# Side chains at the interface of a minibinder and ribosomal protein uS2

The target is bacterial uS2, a protein of the small ribosomal subunit.

Target sequence: MANYGEISLKALLEAGVHFGHQTRRWNPKMKKFIFTVRNDIYIIDLQKTVRQIKRAAKFVHSLSVKGGKILMVSTKKQAQEIVEAEARRGGMFYVNQRWLGGMLTNFTTMSKRIRHLKSLQEMEQSGVLATYPKKEASKMMKEKVRLEKYLGGIADLKELPDAMYVIDPRREHIAVTEARKLGIPIIGIVDTNCDPDDADIVIPGNDDAIRAIKLITGYLVDAMEQGLQERAMLSAQAEKEKSAAETEAREKGQFGNRTDEQMMEAAAETEEEGAAE

The binder is a helical minibinder of 93 residues.

Starting sequence: GEEEEKRRRAKRMLELAKQAYDIVLEAVKDDPEKRKEVKEDRKTFLKEFKEALAEGDLEKMRKAAASFMYSLIEVATDYYYTLLDILLDIFFA

A model of the two together, with the target as the first chain:
Amino acid sequence: MANYGEISLKALLEAGVHFGHQTRRWNPKMKKFIFTVRNDIYIIDLQKTVRQIKRAAKFVHSLSVKGGKILMVSTKKQAQEIVEAEARRGGMFYVNQRWLGGMLTNFTTMSKRIRHLKSLQEMEQSGVLATYPKKEASKMMKEKVRLEKYLGGIADLKELPDAMYVIDPRREHIAVTEARKLGIPIIGIVDTNCDPDDADIVIPGNDDAIRAIKLITGYLVDAMEQGLQERAMLSAQAEKEKSAAETEAREKGQFGNRTDEQMMEAAAETEEEGAAE
Amino acid sequence: GEEEEKRRRAKRMLELAKQAYDIVLEAVKDDPEKRKEVKEDRKTFLKEFKEALAEGDLEKMRKAAASFMYSLIEVATDYYYTLLDILLDIFFA
């Protein structure tokens, strides 16, 4: 049973997850996630939020056990650092500066850009960059920095991600559209002004409060970490069993061949002892 | 004035917190451990609230009351919507 901690109504309330947008800025499809209105602000029903967070955590845990790759997306200023830190902690990928059109739908071209970035990093690391004329080296260094900024979070992504986590799908509509086109499951923090149809697992919640974003994102990454731990343990056990089976098979083969030789030696020894009388 | 309004708001917050407290004490009447926890939480809340009131700091008063309400909701989750209505009234008092 996965144990990535408890998510409580108390923690969600303390983080301000229940505070939605002003009543005039709502998406009517979010009605089912709204508890009430106070001071012209929608109040999100956190019992539904808890249910959806647990669904999302179960999904990302299961995906991580299988070695699945999750892309975490938010370009909101208050979420940029959280998304980067939490993706790194969970061994996952992120886009937090700007979504470049085609990052998923034209992944072949993005892979070429990633390889170019790695080439520039290798040239810097090895000292080869310093052997270029000053002007050319400066241009290459600027390009390296630029590519690190936009592609650093996906630099080790070798194939399309198996799921996308998005904060504020309305803001990240291009990323959502690309993931939808490719059939990539979407988990989203969906505030009252967002279309819940833009996520497959909707986490209704405040998408503006740093504490709310950190609480929800951190909980999901805890689930991802536990899934990766479980994967590592399962992989180690399978390797141990494979190694033991290979050793046993080799010993059985060797034992059979030696048994024939040992019998012949024993017979010879018995004849010598008997004759010695 | 402004001082009278602060006292009026503080009184309302205390009344709302008392309503929630009474609801939760009744809800856990058969659980001595939870009743003890709720009573200790109320003592902590009243101490913090008194300090905030002496400072005239409405935001600290709200934080103390809200923290108490969060604890009450955690103890009596079957009363979540009723307690949340009270919490929202405290926030906007």

The site on uS2 combines hydrophobic side chains, including Leu9, Leu13, Phe19, Phe35 and Ile43, with polar and charged ones, including Ser8, Lys10, Glu14, His18, Arg38, Asp45 and Gln47. The binder faces it with helices 3 and 4.

All structures and binding effects described here come from computation, not experiment. Each variant is compared with the template, the best design up to that point, beginning with the starting sequence.

## Helix 4 and the surface around target Phe19 and Phe35

Q: What does L84F, in the middle of binder helix 4, do?

A: Predicted affinity decreases sharply. Leu84 rests against target Phe35, whereas the Phe84 variant cannot be placed reliably on the target. A rigid aromatic ring may be too bulky for this space.

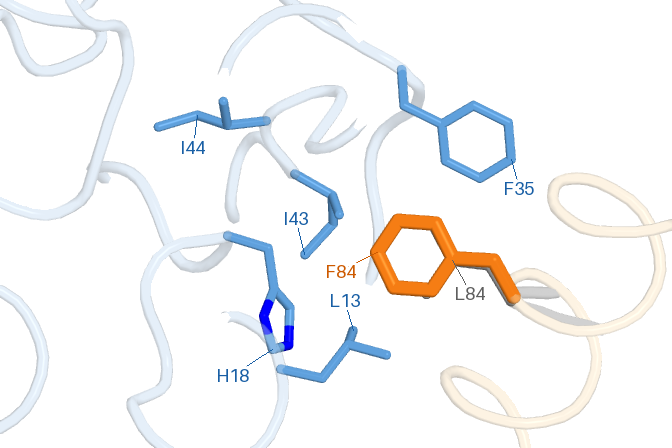
L84F, with the old side chain in gray, the new one in orange and target Leu13, His18, Phe35, Ile43 and Ile44 in blue. Throughout, dashed lines are the polar contacts of just the one model drawn; the description keeps to bonds found in a majority of the models.

Q: How does F91M, near the end of the same helix, fare?

A: It comes out about level in the prediction, and the template stays. Phe91 lies against target Phe19, while Met91 finds no lasting partner. Elsewhere, binder Tyr80 gains a hydrogen bond to the backbone of target Leu46. The ring's contact may be worth little, or its loss may be offset.

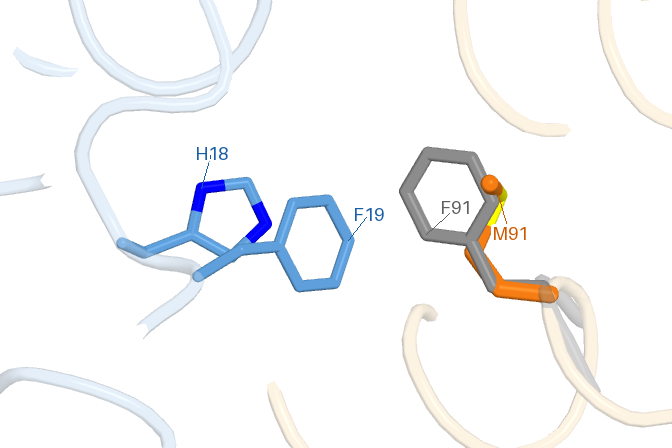
F91M beside target His18 and Phe19.

Q: What happens with L84M?

A: Predicted affinity increases, and this variant becomes the template. Met84 keeps leucine's contact with target Phe35 and also reaches Leu13, which binder Leu87 stops touching. Binder Glu74 gains hydrogen bonds to target Ser8 and the Lys10 backbone, as does binder Tyr80 to the target's Leu46 backbone. A long, flexible side chain probably fits where phenylalanine cannot.

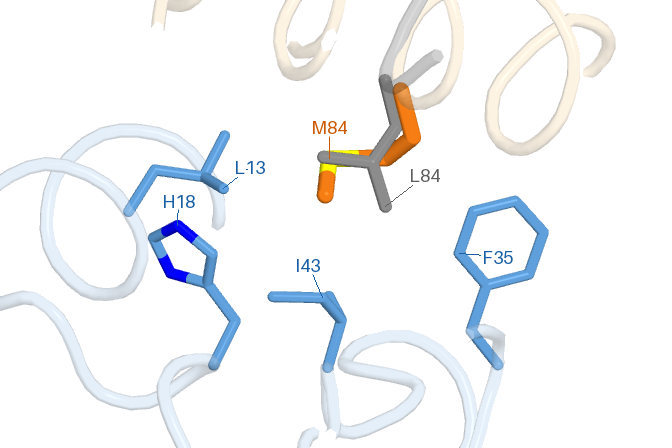
L84M among target Leu13, His18, Phe35 and Ile43.

Q: What is the effect of D85F, one position along?

A: Predicted affinity is essentially unchanged, so the change is not kept. Asp85 touches target Phe35 and forms a salt bridge with Arg38. Phe85 retains only the Phe35 contact, and its added hydrophobic surface may roughly repay the lost charge pair.

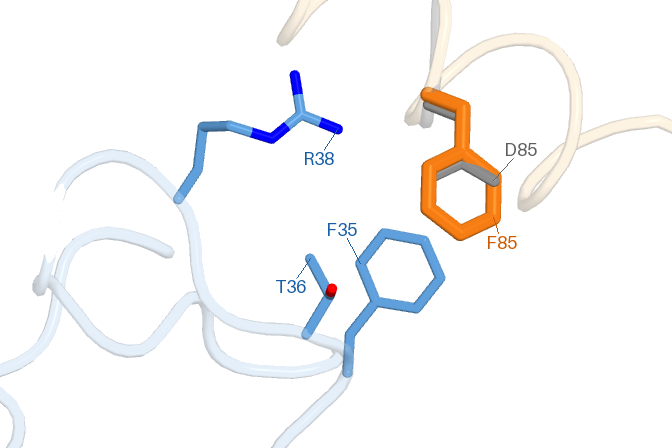
D85F with target Phe35, Thr36 and Arg38.

Q: How does L88R, a turn further on, compare?

A: It comes out far behind in the prediction. Leu88 nestles among target Phe35, Arg38 and Ile43, and with arginine there is no dependable bound arrangement. A positive charge in this largely hydrophobic spot, beside the target's own arginine, is the likely cause.

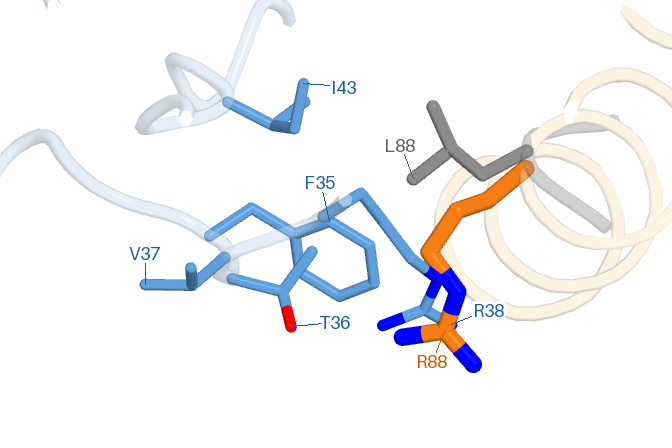
L88R laid onto the template's pose, with target Phe35, Thr36, Val37, Arg38 and Ile43.

## Acidic residues facing target Lys10 and Arg38

Q: What follows from E74Y in binder helix 3?

A: The modelled interaction gets much weaker. Glu74 lies against target Lys10 and hydrogen-bonds to its backbone and to Ser8. The tyrosine variant has no trustworthy placement, perhaps because a large neutral ring cannot reproduce the carboxylate's bonds.

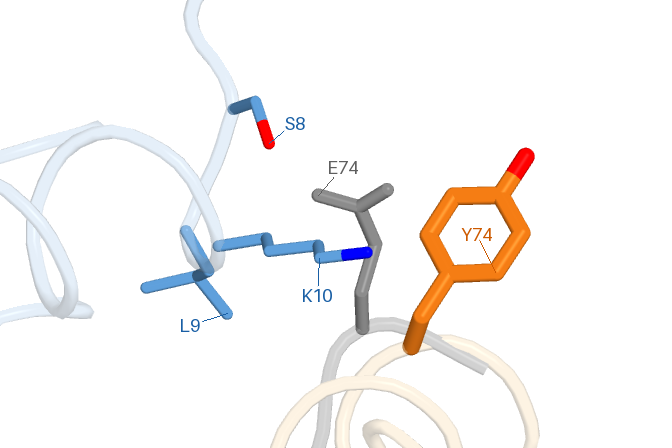
E74Y near target Ser8, Leu9 and Lys10.

Q: What does D85P do in helix 4?

A: It is expected to enhance affinity, and it joins L84M in the template. Pro85 gives up aspartate's salt bridge to target Arg38 but still touches Phe35, and binder Tyr81 gains contact with target Gln47. Proline usually disrupts helices, and the contacts do not fully explain this result. Since phenylalanine here is neutral, a local adjustment of the backbone seems more plausible than hydrophobicity alone.

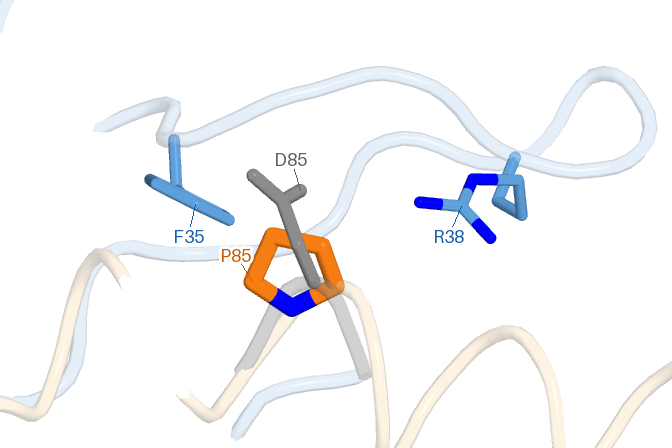
D85P with target Phe35 and Arg38.

## Helices 1 and 2, behind the interface

Q: How does E51A, in binder helix 2, turn out?

A: The modelled interaction stays about as strong, and the template is retained. Neither glutamate nor alanine makes lasting contact with the target, which probably explains why removing the charge matters so little.

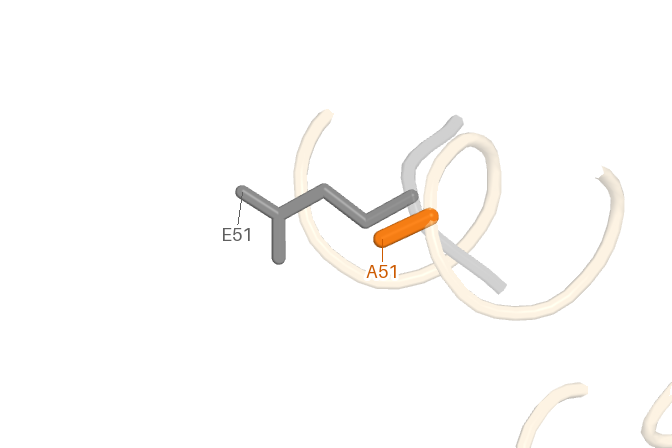
E51A, with no target residue close enough to draw.

Q: And K18R, in binder helix 1?

A: Predicted affinity holds steady, and this change is also left out. It preserves the positive charge, and neither side chain engages the target.

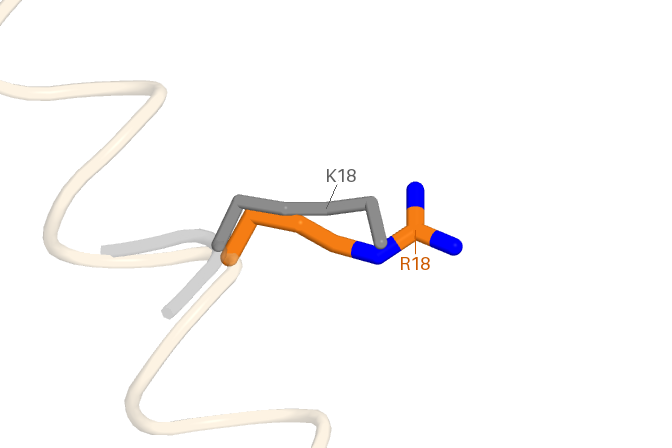
K18R, with no target residue within drawing range.

## Helix 3 along target Lys10, Leu13 and Glu14

Q: What is the result of S71Y?

A: The variant roughly ties with the template in the prediction and does not replace it. Ser71 hydrogen-bonds to target Lys10, while Tyr71 only grazes that residue. The bond appears dispensable.

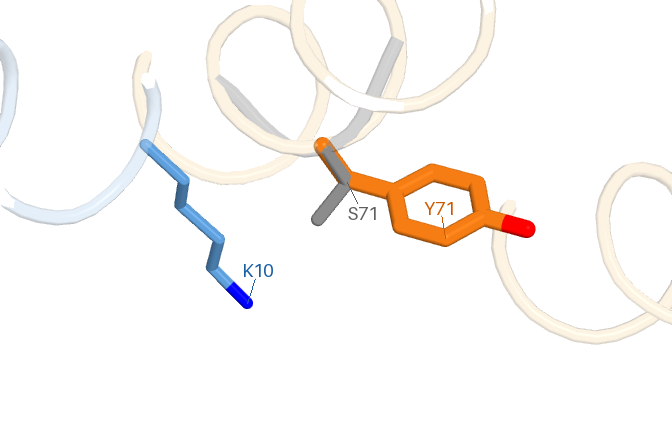
S71Y beside target Lys10.

Q: What about Y70S next door?

A: It is expected to leave affinity about the same, so Tyr70 stays. Tyrosine covers target Leu13 and Glu14, whereas serine touches Lys10 and Leu13. Binder Ser67 gains a hydrogen bond to target Glu14, and binder Ser71 and Phe92 settle against target Lys10 and Phe19, respectively. These additions may compensate for the missing ring.

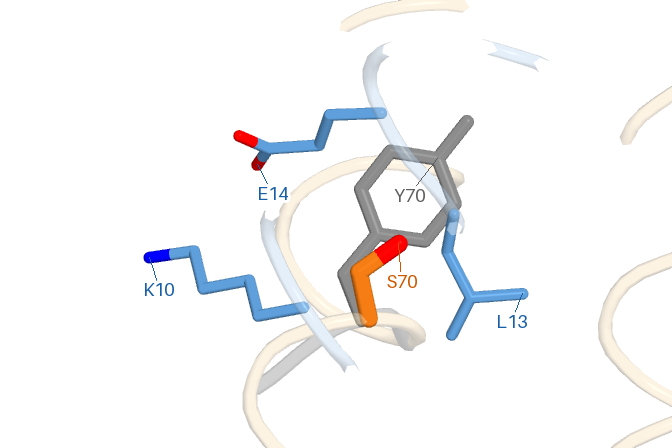
Y70S with target Lys10, Leu13 and Glu14.

Q: How does Y70I fare?

A: Predicted affinity decreases. Ile70 keeps tyrosine's contacts with target Leu13 and Glu14 and adds Lys10. However, hydrogen bonds disappear between binder Ser71 and target Lys10, and between binder Glu74 and the target's Leu9 backbone. Because serine is tolerated, the trouble is probably isoleucine's branched shape disturbing its neighbors.

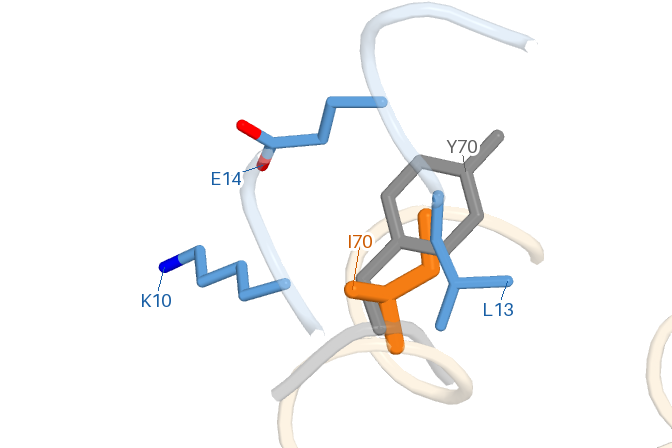
Y70I with target Lys10, Leu13 and Glu14.

## Polar contacts and their hydrophobic neighbors

Q: What does F91E do near the end of helix 4?

A: The modelled interaction gets stronger, and the change enters the template alongside L84M and D85P. Position 91 trades its contact with target Phe19 for a hydrogen bond to His18. Binder Phe92 now reaches target Phe19 and Ile43, and binder Leu87 regains target Leu13. Methionine brings no gain on the starting template, which suggests that the polar bond matters more than simply removing the ring.

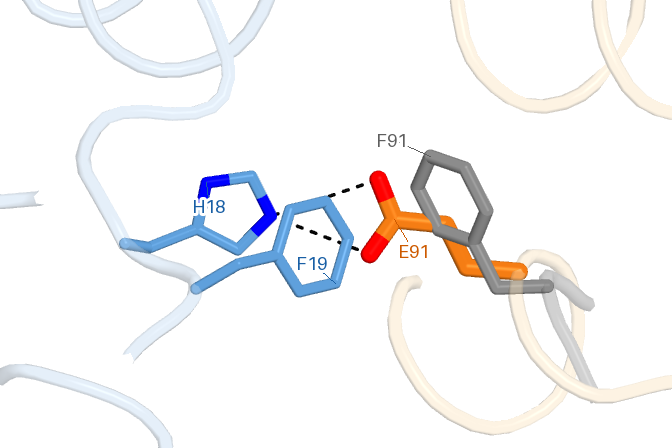
F91E beside target His18 and Phe19.

Q: What comes of D89E in the same helix?

A: Predicted affinity scarcely moves, and Asp89 remains. Both acids form a salt bridge with target Arg38, whose flexible side chain probably accommodates either length.

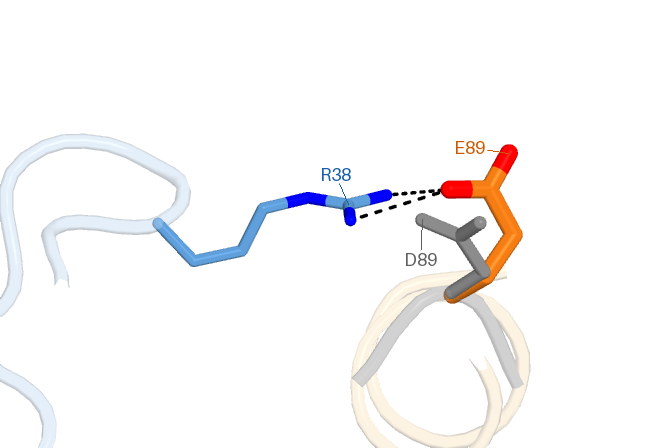
D89E with target Arg38.

Q: How does Y81W, early in helix 4, compare?

A: It comes out behind in the prediction. Tyr81 contacts target Phe35, Asp45 and Gln47 and hydrogen-bonds to Asp45. Trp81 keeps only Phe35, which binder Tyr80 now also touches. The larger ring, lacking a hydroxyl, seems unable to serve the hydrophobic and polar partners together.

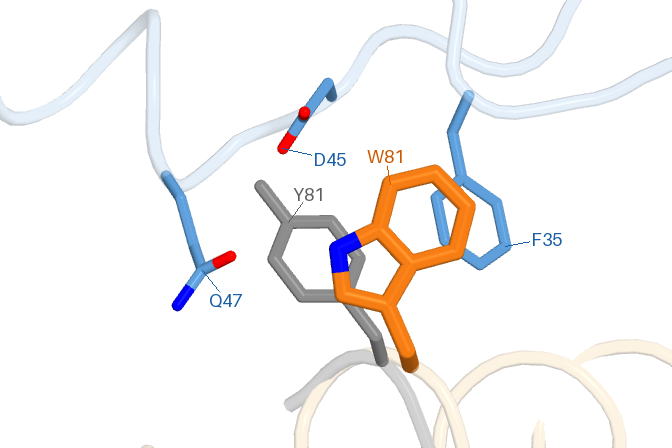
Y81W among target Phe35, Asp45 and Gln47.

Q: What happens with E74R in helix 3?

A: It is expected to reduce affinity greatly. Glu74 touches target Lys10 and hydrogen-bonds to Ser8 and the backbone of Leu9 and Lys10. Arg74 holds no lasting contact, and binder Thr77 loses target Leu9. Together with E74Y, this suggests that the backbone NH groups at the start of the target helix favor a carboxylate partner.

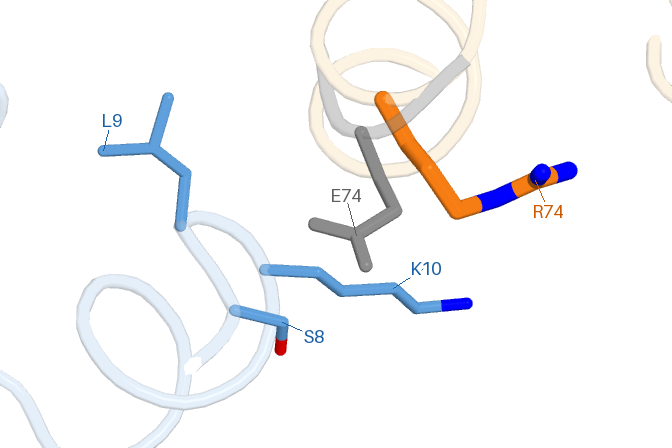
E74R near target Ser8, Leu9 and Lys10.

Q: What is the effect of L88M in helix 4?

A: The modelled interaction gets weaker. Met88 keeps leucine's contacts with target Arg38 and Ile43 but exchanges Phe35 for His18, and binder Glu91 loses its hydrogen bond to that histidine. With arginine also disfavored, this position appears to depend on leucine's shape as well as its hydrophobicity.

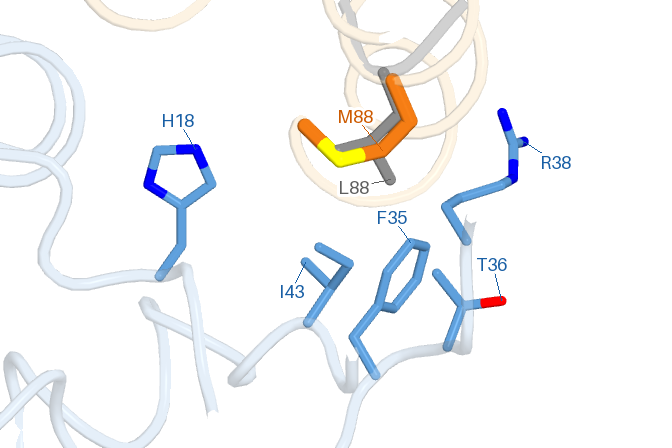
L88M among target His18, Phe35, Thr36, Arg38 and Ile43.

## The whole interface

The best design carries L84M, D85P and F91E, and it comes out far ahead of the starting design in the prediction.

Final sequence: GEEEEKRRRAKRMLELAKQAYDIVLEAVKDDPEKRKEVKEDRKTFLKEFKEALAEGDLEKMRKAAASFMYSLIEVATDYYYTLMPILLDIEFA

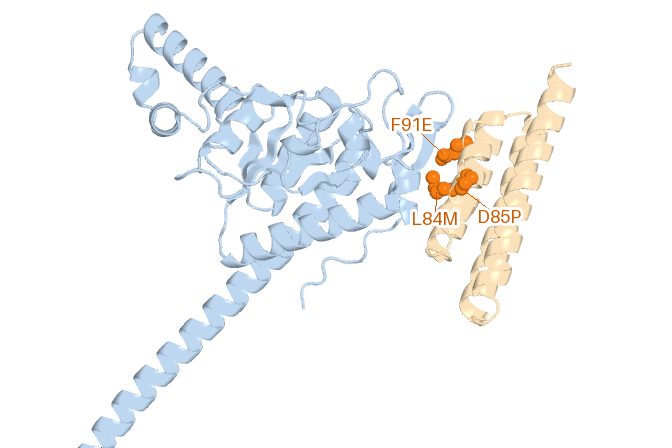
The final complex, with the target in pale blue, the binder in pale orange and the side chains changed by L84M, D85P and F91E as orange spheres.

The predictions favor a closely fitted hydrophobic center on binder helix 4. Flexible Met84 spans target Leu13 and Phe35, compact Pro85 meets Phe35, and Leu88 sits among Phe35, Arg38 and Ile43. Binder Tyr80 and Phe92 extend this surface, though no variant tests them.

Around that center, they favor specific hydrogen-bonding partners: binder Glu74 for target Ser8 and the adjoining backbone, binder Tyr81 for target Asp45, and binder Glu91 for target His18. Either acid serves at binder position 89, and positions 18, 51 and 71 tolerate the changes tried.

The choices predicted to weaken binding, and so to avoid, are phenylalanine at 84, arginine or methionine at 88, tyrosine or arginine at 74, tryptophan at 81 and isoleucine at 70.